The target is the nucleoid-associated protein JO132_20855 from Streptosporangiales, or possibly one domain of it.

Target sequence: MDMQQLFAAAQQMQEQLMNAQQALADAEVTGTAGGGLVKATVNGQGELLDLSIEAAAVHPDDPPEETARTIADLVLAAVRDACRAAEDLQQQQMGPFAAAVQGGLPGLNLPGGLDLSGLGIGAPAPGGEAPAGQDDADDQET

Starting minibinder: SNFFEQLLKLAEEMAEKAKSKEEAERAYALLIVLASLAEQRGISSEEVERRLERAFERLEKILNR

Structure prediction before any mutation:
Amino acid sequence: MDMQQLFAAAQQMQEQLMNAQQALADAEVTGTAGGGLVKATVNGQGELLDLSIEAAAVHPDDPPEETARTIADLVLAAVRDACRAAEDLQQQQMGPFAAAVQGGLPGLNLPGGLDLSGLGIGAPAPGGEAPAGQDDADDQET
Amino acid sequence: SNFFEQLLKLAEEMAEKAKSKEEAERAYALLIVLASLAEQRGISSEEVERRLERAFERLEKILNR
Repeated sequence: MDMQQLFAAAQQMQEQLMNAQQALADAEVTGTAGGGLVKATVNGQGELLDLSIEAAAVHPDDPPEETARTIADLVLAAVRDACRAAEDLQQQQMGPFAAAVQGGLPGLNLPGGLDLSGLGIGAPAPGGEAPAGQDDADDQET
Repeated sequence: SNFFEQLLKLAEEMAEKAKSKEEAERAYALLIVLASLAEQRGISSEEVERRLERAFERLEKILNR
């Protein structure tokens, strides 16, 4: 294959990757600890978005340092649980992408793949040829 | 991030399994995207660069035949 086709394929893959990354950034998953006393919310990329601690997690009869340690342990557990859910979501997004790029089938499109050309491919040492023009595909496909 | 690592593993598997020029071209295209992404996000490391280089070299042997 010549370099022109190679860079066109890379541009299409970058667009599909951008769509997958956006879907992950927009998705939210939660993790909990202490029977729900602590709840962590992350996006599909594992970024922590929110953390809530129920007042019941504070035991006023306990020494303050023990309460603080217990809450810290619950936060760590809730965040790890949320991140595990985000990893599961990433693997779900990985399956369709892997099928498209490994299959090599002409014309195979990922579900939710967009033919977006708003972000250029920053490929190292580009071939210098222009990629093939976009088809007149519907812009409203998601 | 964990997502970049998964993509890099996918590209490495594609490079190992590529038997045709078409399969090698797809793996090569993914490697180009990953190299660009690693540079843009500053997640390049000696290990990442070595893994990318090894996969590129493997595919170039197929593509230059």

All structures and binding effects described here were computed, and none is an experimental measurement.

The first variant replaced E with I at position 25, in the binder's second helix, where the glutamate lay against target M1. The modelled interface improved greatly, and this design became the template for further replacements. The binder shifted so that I25 met target Q5 and L6. Binder Q6 and L10 also reached target M94 and binder L30 reached target M13, while the first helix lost touch with target L17 and Q21. A branched hydrocarbon probably suits the surface of L6 better than a carboxylate does.

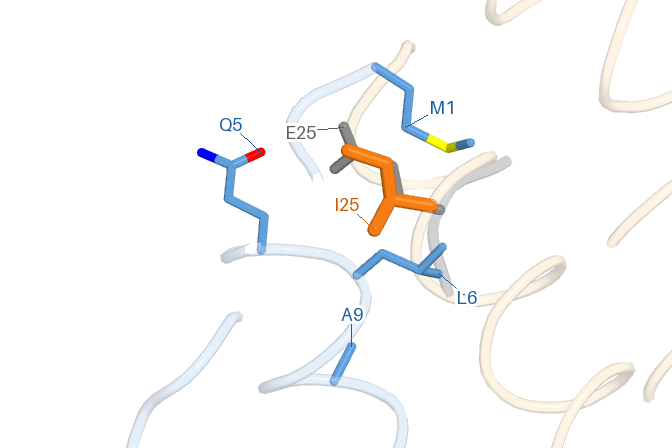
E to I at position 25 beside target M1, Q5, L6 and A9, with the old side chain gray, the new one orange and target residues blue. In every panel, a dashed line is a polar contact in that particular model; the text goes by what most predictions agree on, which may be fewer bonds.

The next variant combined L to F at position 7, R to L at 26 and L to S at 63. In the first helix, L7 had rested against target M94 and F97. R26, in the second, had touched target M13 and hydrogen bonded to the backbone of V101 and Q102, and L63, in the third, had met target M1. The result was a much poorer predicted binder, with no reliable placement on the target. Crowding by F7 or the loss of the arginine's hydrogen bonds could have contributed, but the effects could not be separated.

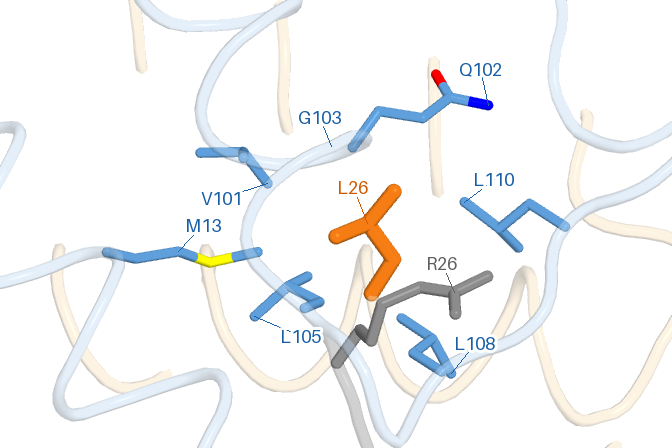
R to L at position 26, near target M13, V101, Q102 and G103.

F to V at position 3 came with A to G at 29 and R to L at 41. Binder F3 had nestled among target L24, Q90 and M94, A29 had faced target A9, A10 and M13, and R41 had only grazed target Q21. This variant was predicted to bind far more weakly and could not be docked with confidence. Both V3 and G29 removed nonpolar surface, and glycine may also have loosened the second helix.

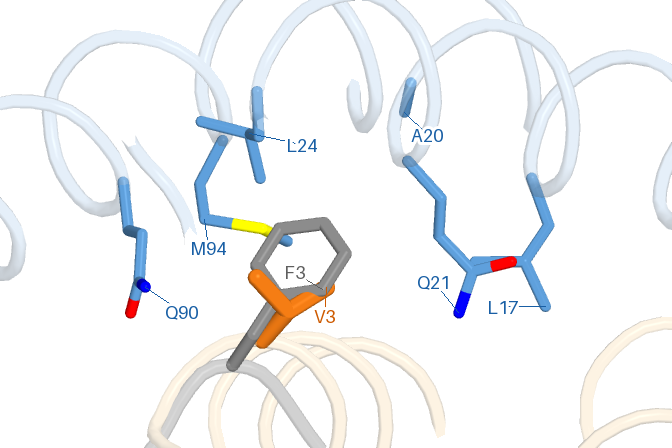
F to V at position 3, overlaid on the template's pose among target L17, L24, Q90 and M94.

Another variant changed N to Y at position 2, I to M at 25 and I to Y at 32. Binder N2 had touched target E87, I25 had touched target Q5 and L6, and I32 had also leaned on L6. The modelled interface deteriorated sharply. In a shifted pose, Y2 reached E87 and Q90, but M25 kept only L6 and Y32 merely brushed target A10. Binder L10 also lost target M94 and F97. A poorer fit around L6 may have displaced the binder, though no single replacement could be blamed.

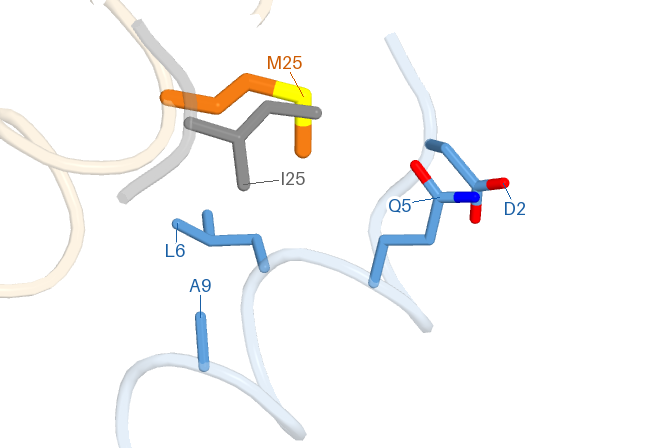
I to M at position 25, with target D2, Q5, L6 and A9.

E to V at position 22, I to K at 25 and A to M at 29 were then tried together. Binder E22 had made no lasting contact, whereas I25 and A29 had covered the target helix from Q5 to M13. The variant was expected to be a far weaker binder, and its position on the target was unresolved. Plausibly, lysine brought charge to a nonpolar contact while methionine overfilled a space sized for alanine.

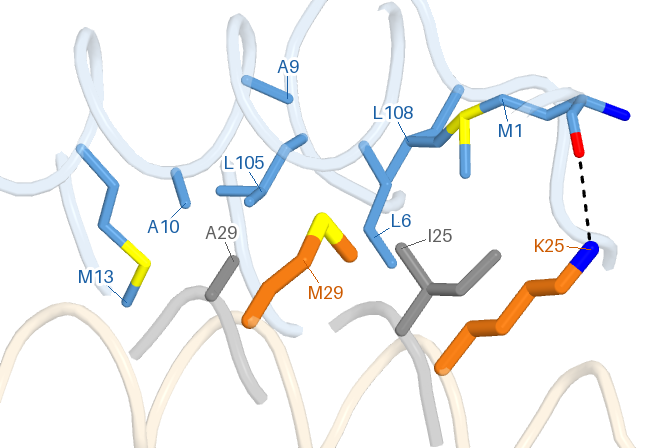
A to M at position 29 and I to K at 25, near target L6, A9, A10 and M13.

I to R at position 25 was made alone, again replacing the side chain against target Q5 and L6. Predicted binding became much weaker. R25 only skimmed target D2, Q5 and L6, while binder L10 lost target M94 and F97 and binder L30 lost target M13. Since glutamate had also done worse than isoleucine here, the site seemed to favor compact nonpolar packing over either charge.

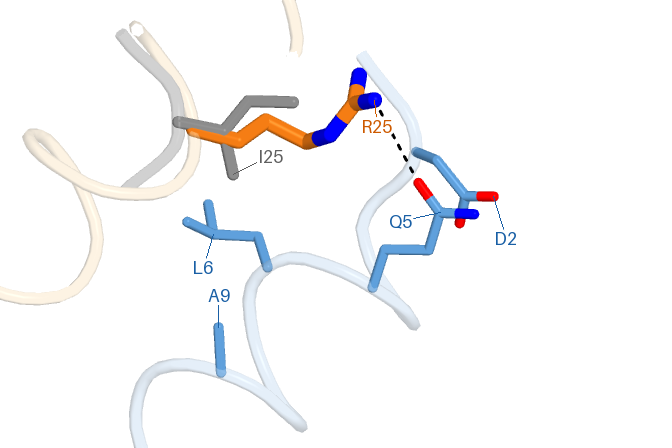
I to R at position 25, beside target D2, Q5, L6 and A9.

The following variant carried R to V at position 26, Y to M at 28 and R to D at 41. R26 had bonded to the target backbone at V101 and Q102, Y28 had covered target M1 and L6, and R41 had sat at the fringe near target Q21. It was a far poorer predicted binder, with no dependable pose. Valine could not supply the arginine's hydrogen bonds and methionine lacked the tyrosine's broad ring, so several losses may have added up.

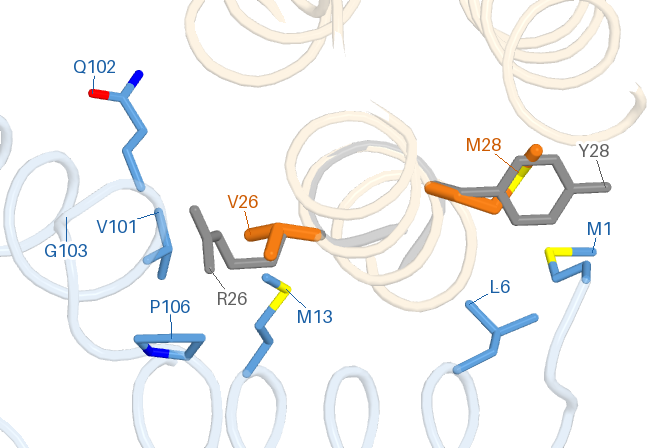
R to V at position 26 and Y to M at 28, overlaid on the template's pose near target M1, L6, V101 and Q102.

L to N at position 10 altered a first-helix residue that had lain against target M94, F97 and A98. With this replacement alone, the design was predicted to bind much more weakly, and no convincing complex emerged. A short polar amide was probably a poor match for this hydrophobic patch, where it would give up water without finding good hydrogen-bond partners.

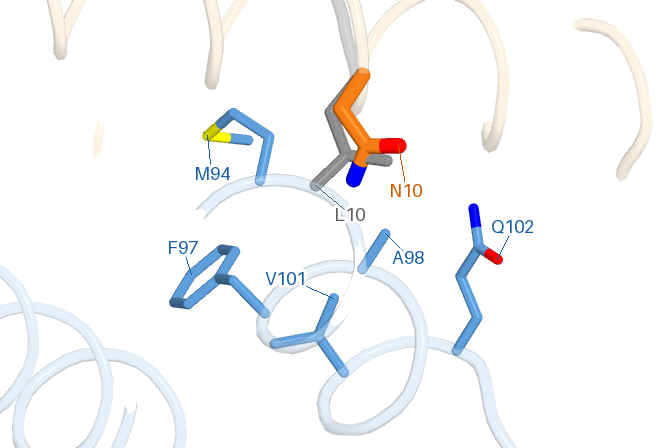
L to N at position 10, overlaid on the template's pose by target M94, F97 and A98.

K to R at position 17 exchanged a first-helix residue that had no consistent contact with the target. Predicted binding was essentially unchanged, and the template was retained. R17 found no steady partner either, as might be expected of a charge-preserving swap away from the interface.

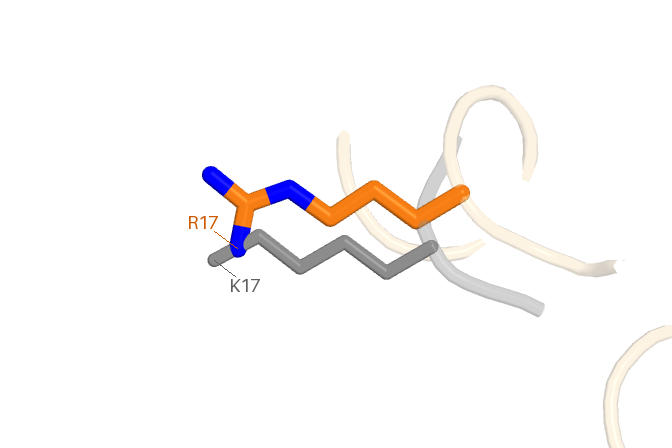
K to R at position 17, with no target residue close enough to be drawn.

L to R at position 37 involved a second-helix leucine that had lightly touched target L17 and Q21. The modelled interface was about as good as before, so the replacement was not kept at this stage. R37 lay along L17 and hydrogen bonded to Q21. Those contacts may have only offset the cost of immobilizing a flexible, charged side chain.

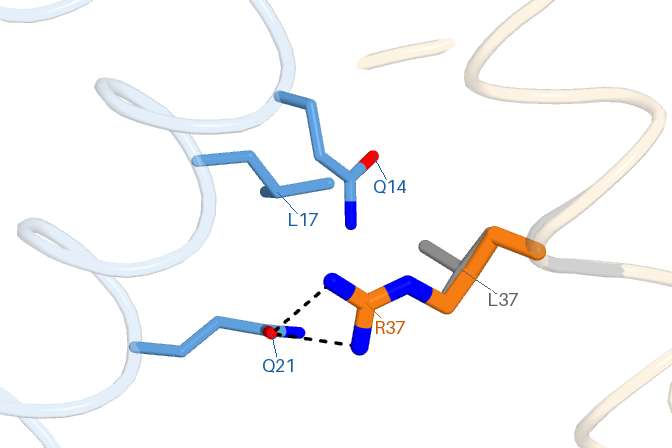
L to R at position 37, with the old binder overlaid on the new pose near target Q14, L17 and Q21.

E to D at position 22 was combined with R to F at 26 and L to D at 63. E22 had no regular partner, R26 had held the target backbone at V101 and Q102, and L63 had touched target M1. The variant was expected to be a much weaker binder and had no trustworthy binding position. Phenylalanine could not donate the arginine's hydrogen bonds, and aspartate, a poor helix former, may have unsettled the binder itself.

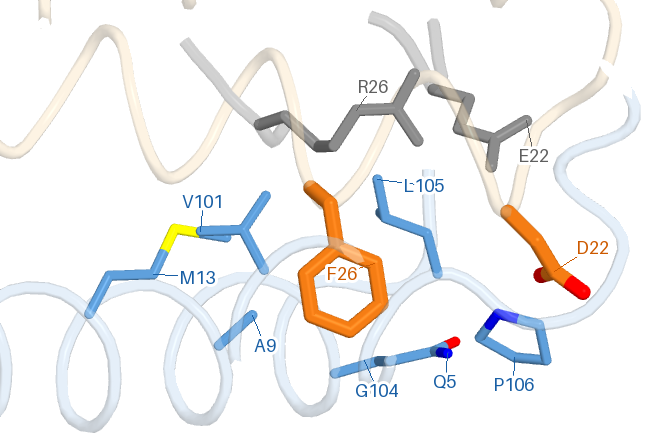
R to F at position 26 and E to D at 22, with target Q5, A9, M13 and V101.

Q to A at position 6 shortened a first-helix side chain that had rested on target M94. This gave a poorer predicted binder. A6 scarcely reached M94, binder L10 lost target M94 and F97, and binder L63 lost target M1. The longer side chain probably helped seat the first helix.

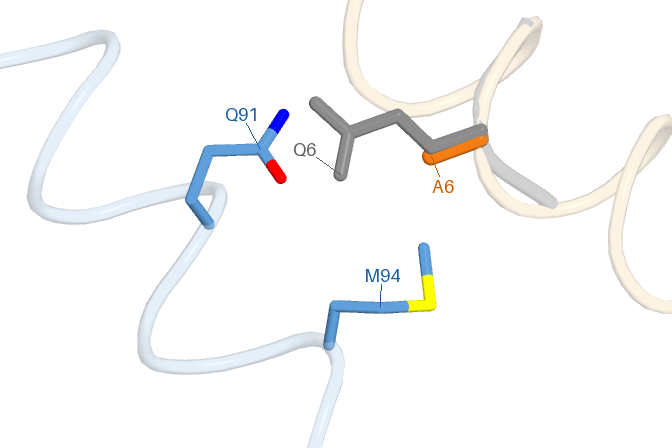
Q to A at position 6, with the old binder overlaid on the new pose beside target Q91 and M94.

L to K at position 30 replaced a second-helix leucine that had bridged target M13 and F97. Binding was predicted to be far weaker, and the binder could not be placed reliably. The likely cause was a charged amine forced between hydrophobic side chains.

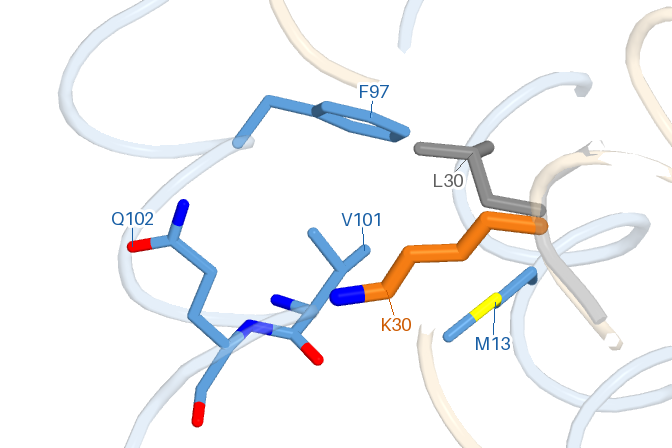
L to K at position 30, overlaid on the template's pose near target M13, F97 and V101.

V to T at position 33 changed a second-helix residue in contact with target A10 and Q14. The modelled interface deteriorated. T33 kept Q14 but lost A10. Because threonine has nearly the shape of valine, the penalty probably came from putting a hydroxyl where a methyl group had been.

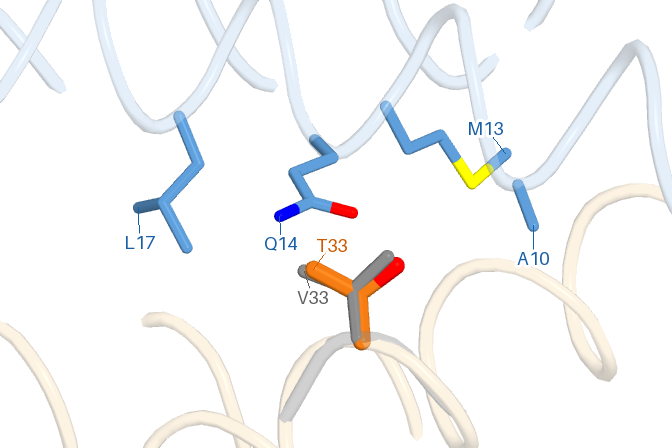
V to T at position 33, with the old binder overlaid on the new pose by target A10, M13, Q14 and L17.

The next variant joined N to S at position 2, M to A at 14 and L to R at 37. Binder N2 had touched target E87, binder M14 had lain against target V101 and Q102, and L37 had grazed target L17 and Q21. It was predicted to bind more tightly and became the template. S2 just reached target Q90, A14 kept V101, and R37 met L17 and hydrogen bonded to Q21. Elsewhere, binder F3 gained target F97, binder L10 gained V101 and binder Q6 bonded to Q90. As R37 alone had made little difference, the smaller residues at 2 and 14 may have let the first helix settle closer, perhaps with its help.

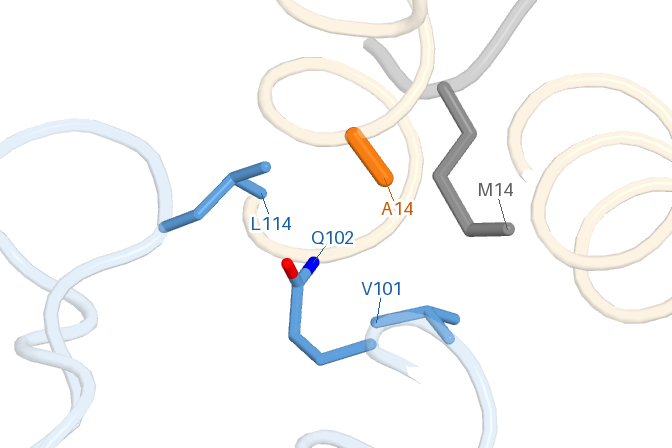
M to A at position 14, next to target V101, Q102 and L114.

On that template, Q to I at position 6 came with A to Y at 29 and L to Y at 30. Binder Q6 had bonded to target Q90 and touched M94, A29 had fitted against target A9, A10 and M13, and L30 had met target M13 and V101. This was a much poorer predicted binder, lacking any well-defined pose. Adjacent tyrosines were probably too bulky for this close-fitting face, and isoleucine could not keep the hydrogen bond to Q90.

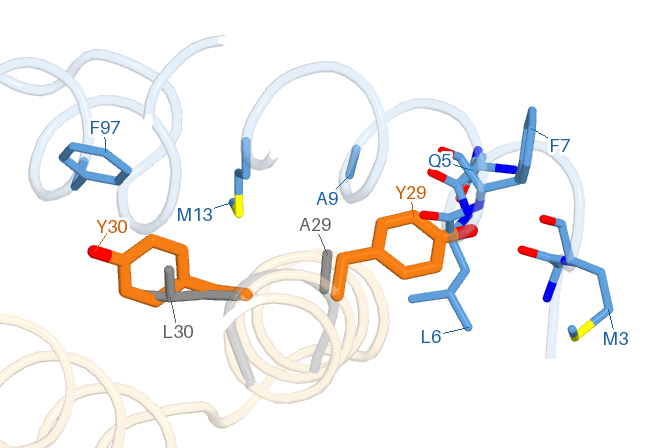
A to Y at position 29 and L to Y at 30, overlaid on the template's pose near target L6, A9, M13 and F97.

F to V at position 3 was then paired with L to R at 7 and R to K at 26. F3 had filled a pocket lined by target L17, A20, L24, Q90, Q93, M94 and F97. L7 had adjoined target M94 and F97, and R26 had bonded to the backbone of target V101 and touched G103. The variant was expected to be a far weaker binder, and its placement was uncertain. An underfilled pocket and a charge beside F97 were plausible causes, so the result said little about lysine at 26.

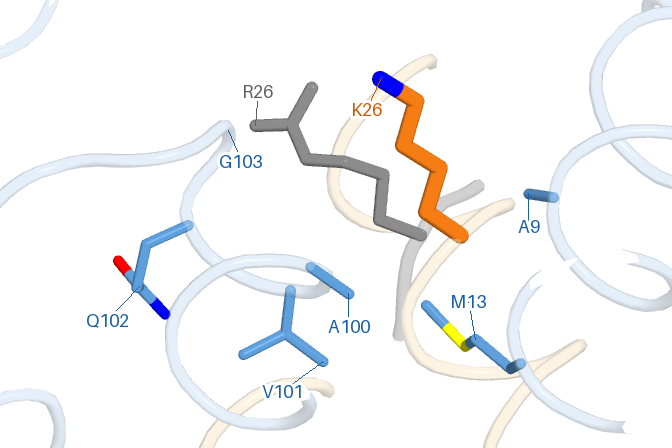
R to K at position 26, overlaid on the template's pose by target V101, Q102 and G103.

Q to R at position 6 was tried with E to K at 16 and S to N at 36. Binder Q6 had bonded to target Q90 and leaned on M94, while E16 and S36 had no persistent target contacts. The modelled interface improved, and all three replacements entered the template. R6 lay along Q90 and M94 and hydrogen bonded to target Q91 and the backbone of E87. K16 and N36 stayed clear of the target, which made the arginine's reach and polar tip the likeliest explanation, although it was not tested alone.

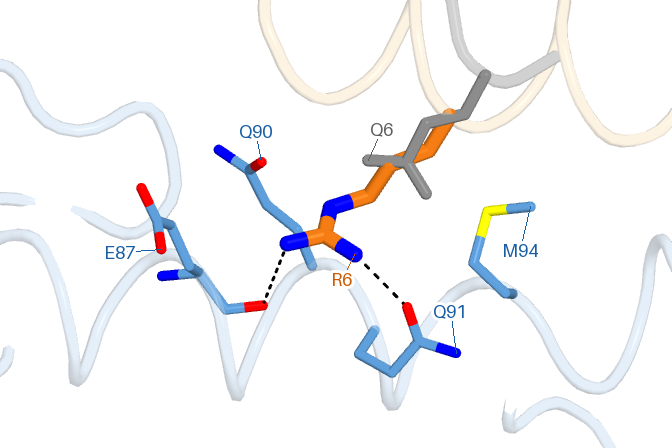
Q to R at position 6, among target E87, Q90, Q91 and M94.

R to A at position 26 removed a side chain that had bonded to the backbone of target V101 and Q102 and touched G103. The design was predicted to bind more weakly. The pose shifted, leaving A26 against target G104. The arginine probably helped anchor the end of that target helix, though the milder loss here suggested that its removal did not fully explain the earlier variants at this position.

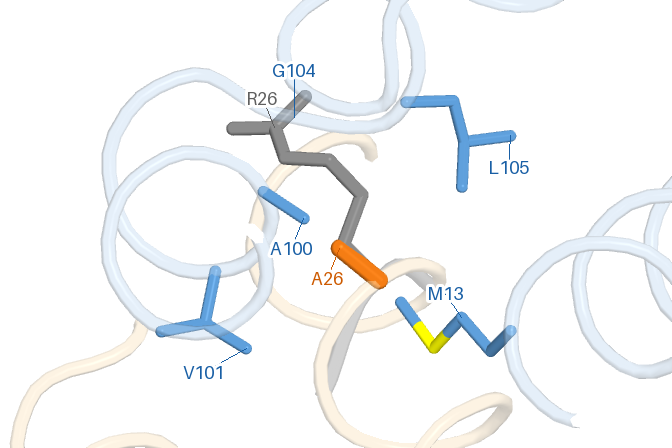
R to A at position 26, with the old binder overlaid on the new pose near target M13, V101 and G104.

The best design overall was therefore the template carrying S2, R6, A14, K16, I25, N36 and R37. It was predicted to bind much more tightly than the starting design, with a confidently modelled interface.

Final sequence: SSFFERLLKLAEEAAKKAKSKEEAIRAYALLIVLANRAEQRGISSEEVERRLERAFERLEKILNR

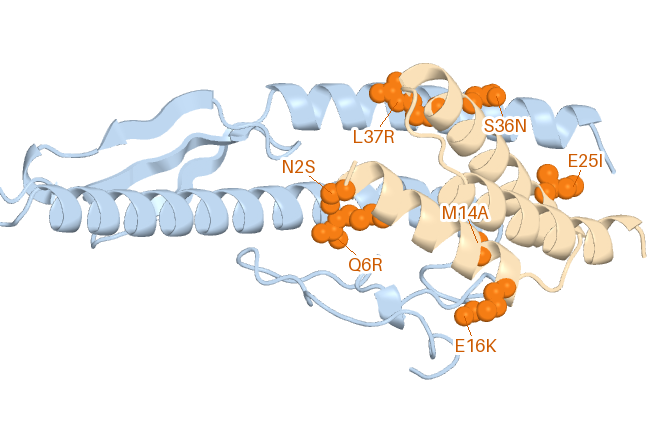
The final complex, with the target pale blue, the binder pale orange and side chains that differ from the start as orange spheres.

Overall, the predictions favored a hydrophobic face with long hydrogen-bond donors at its edges. On the binder's first helix, that meant L10 against target M94, F97 and A98, supported by an aromatic F3 and an aliphatic L7, although those two were only changed in combinations. On the second helix, it meant I25 against target Q5 and L6, L30 against target M13 and V101, and V33 against target A10 and Q14, with Y28 and I32 covering L6 and probably a small residue at 29. Arginine was favored at binder position 26, for the target backbone at V101 and Q102, and probably at 6, near target E87 and Q91. The predictions argued against polar or charged side chains at binder positions 10, 25, 30 and 33, against trimming 6 or 26 to alanine and, less directly, against added bulk at 29.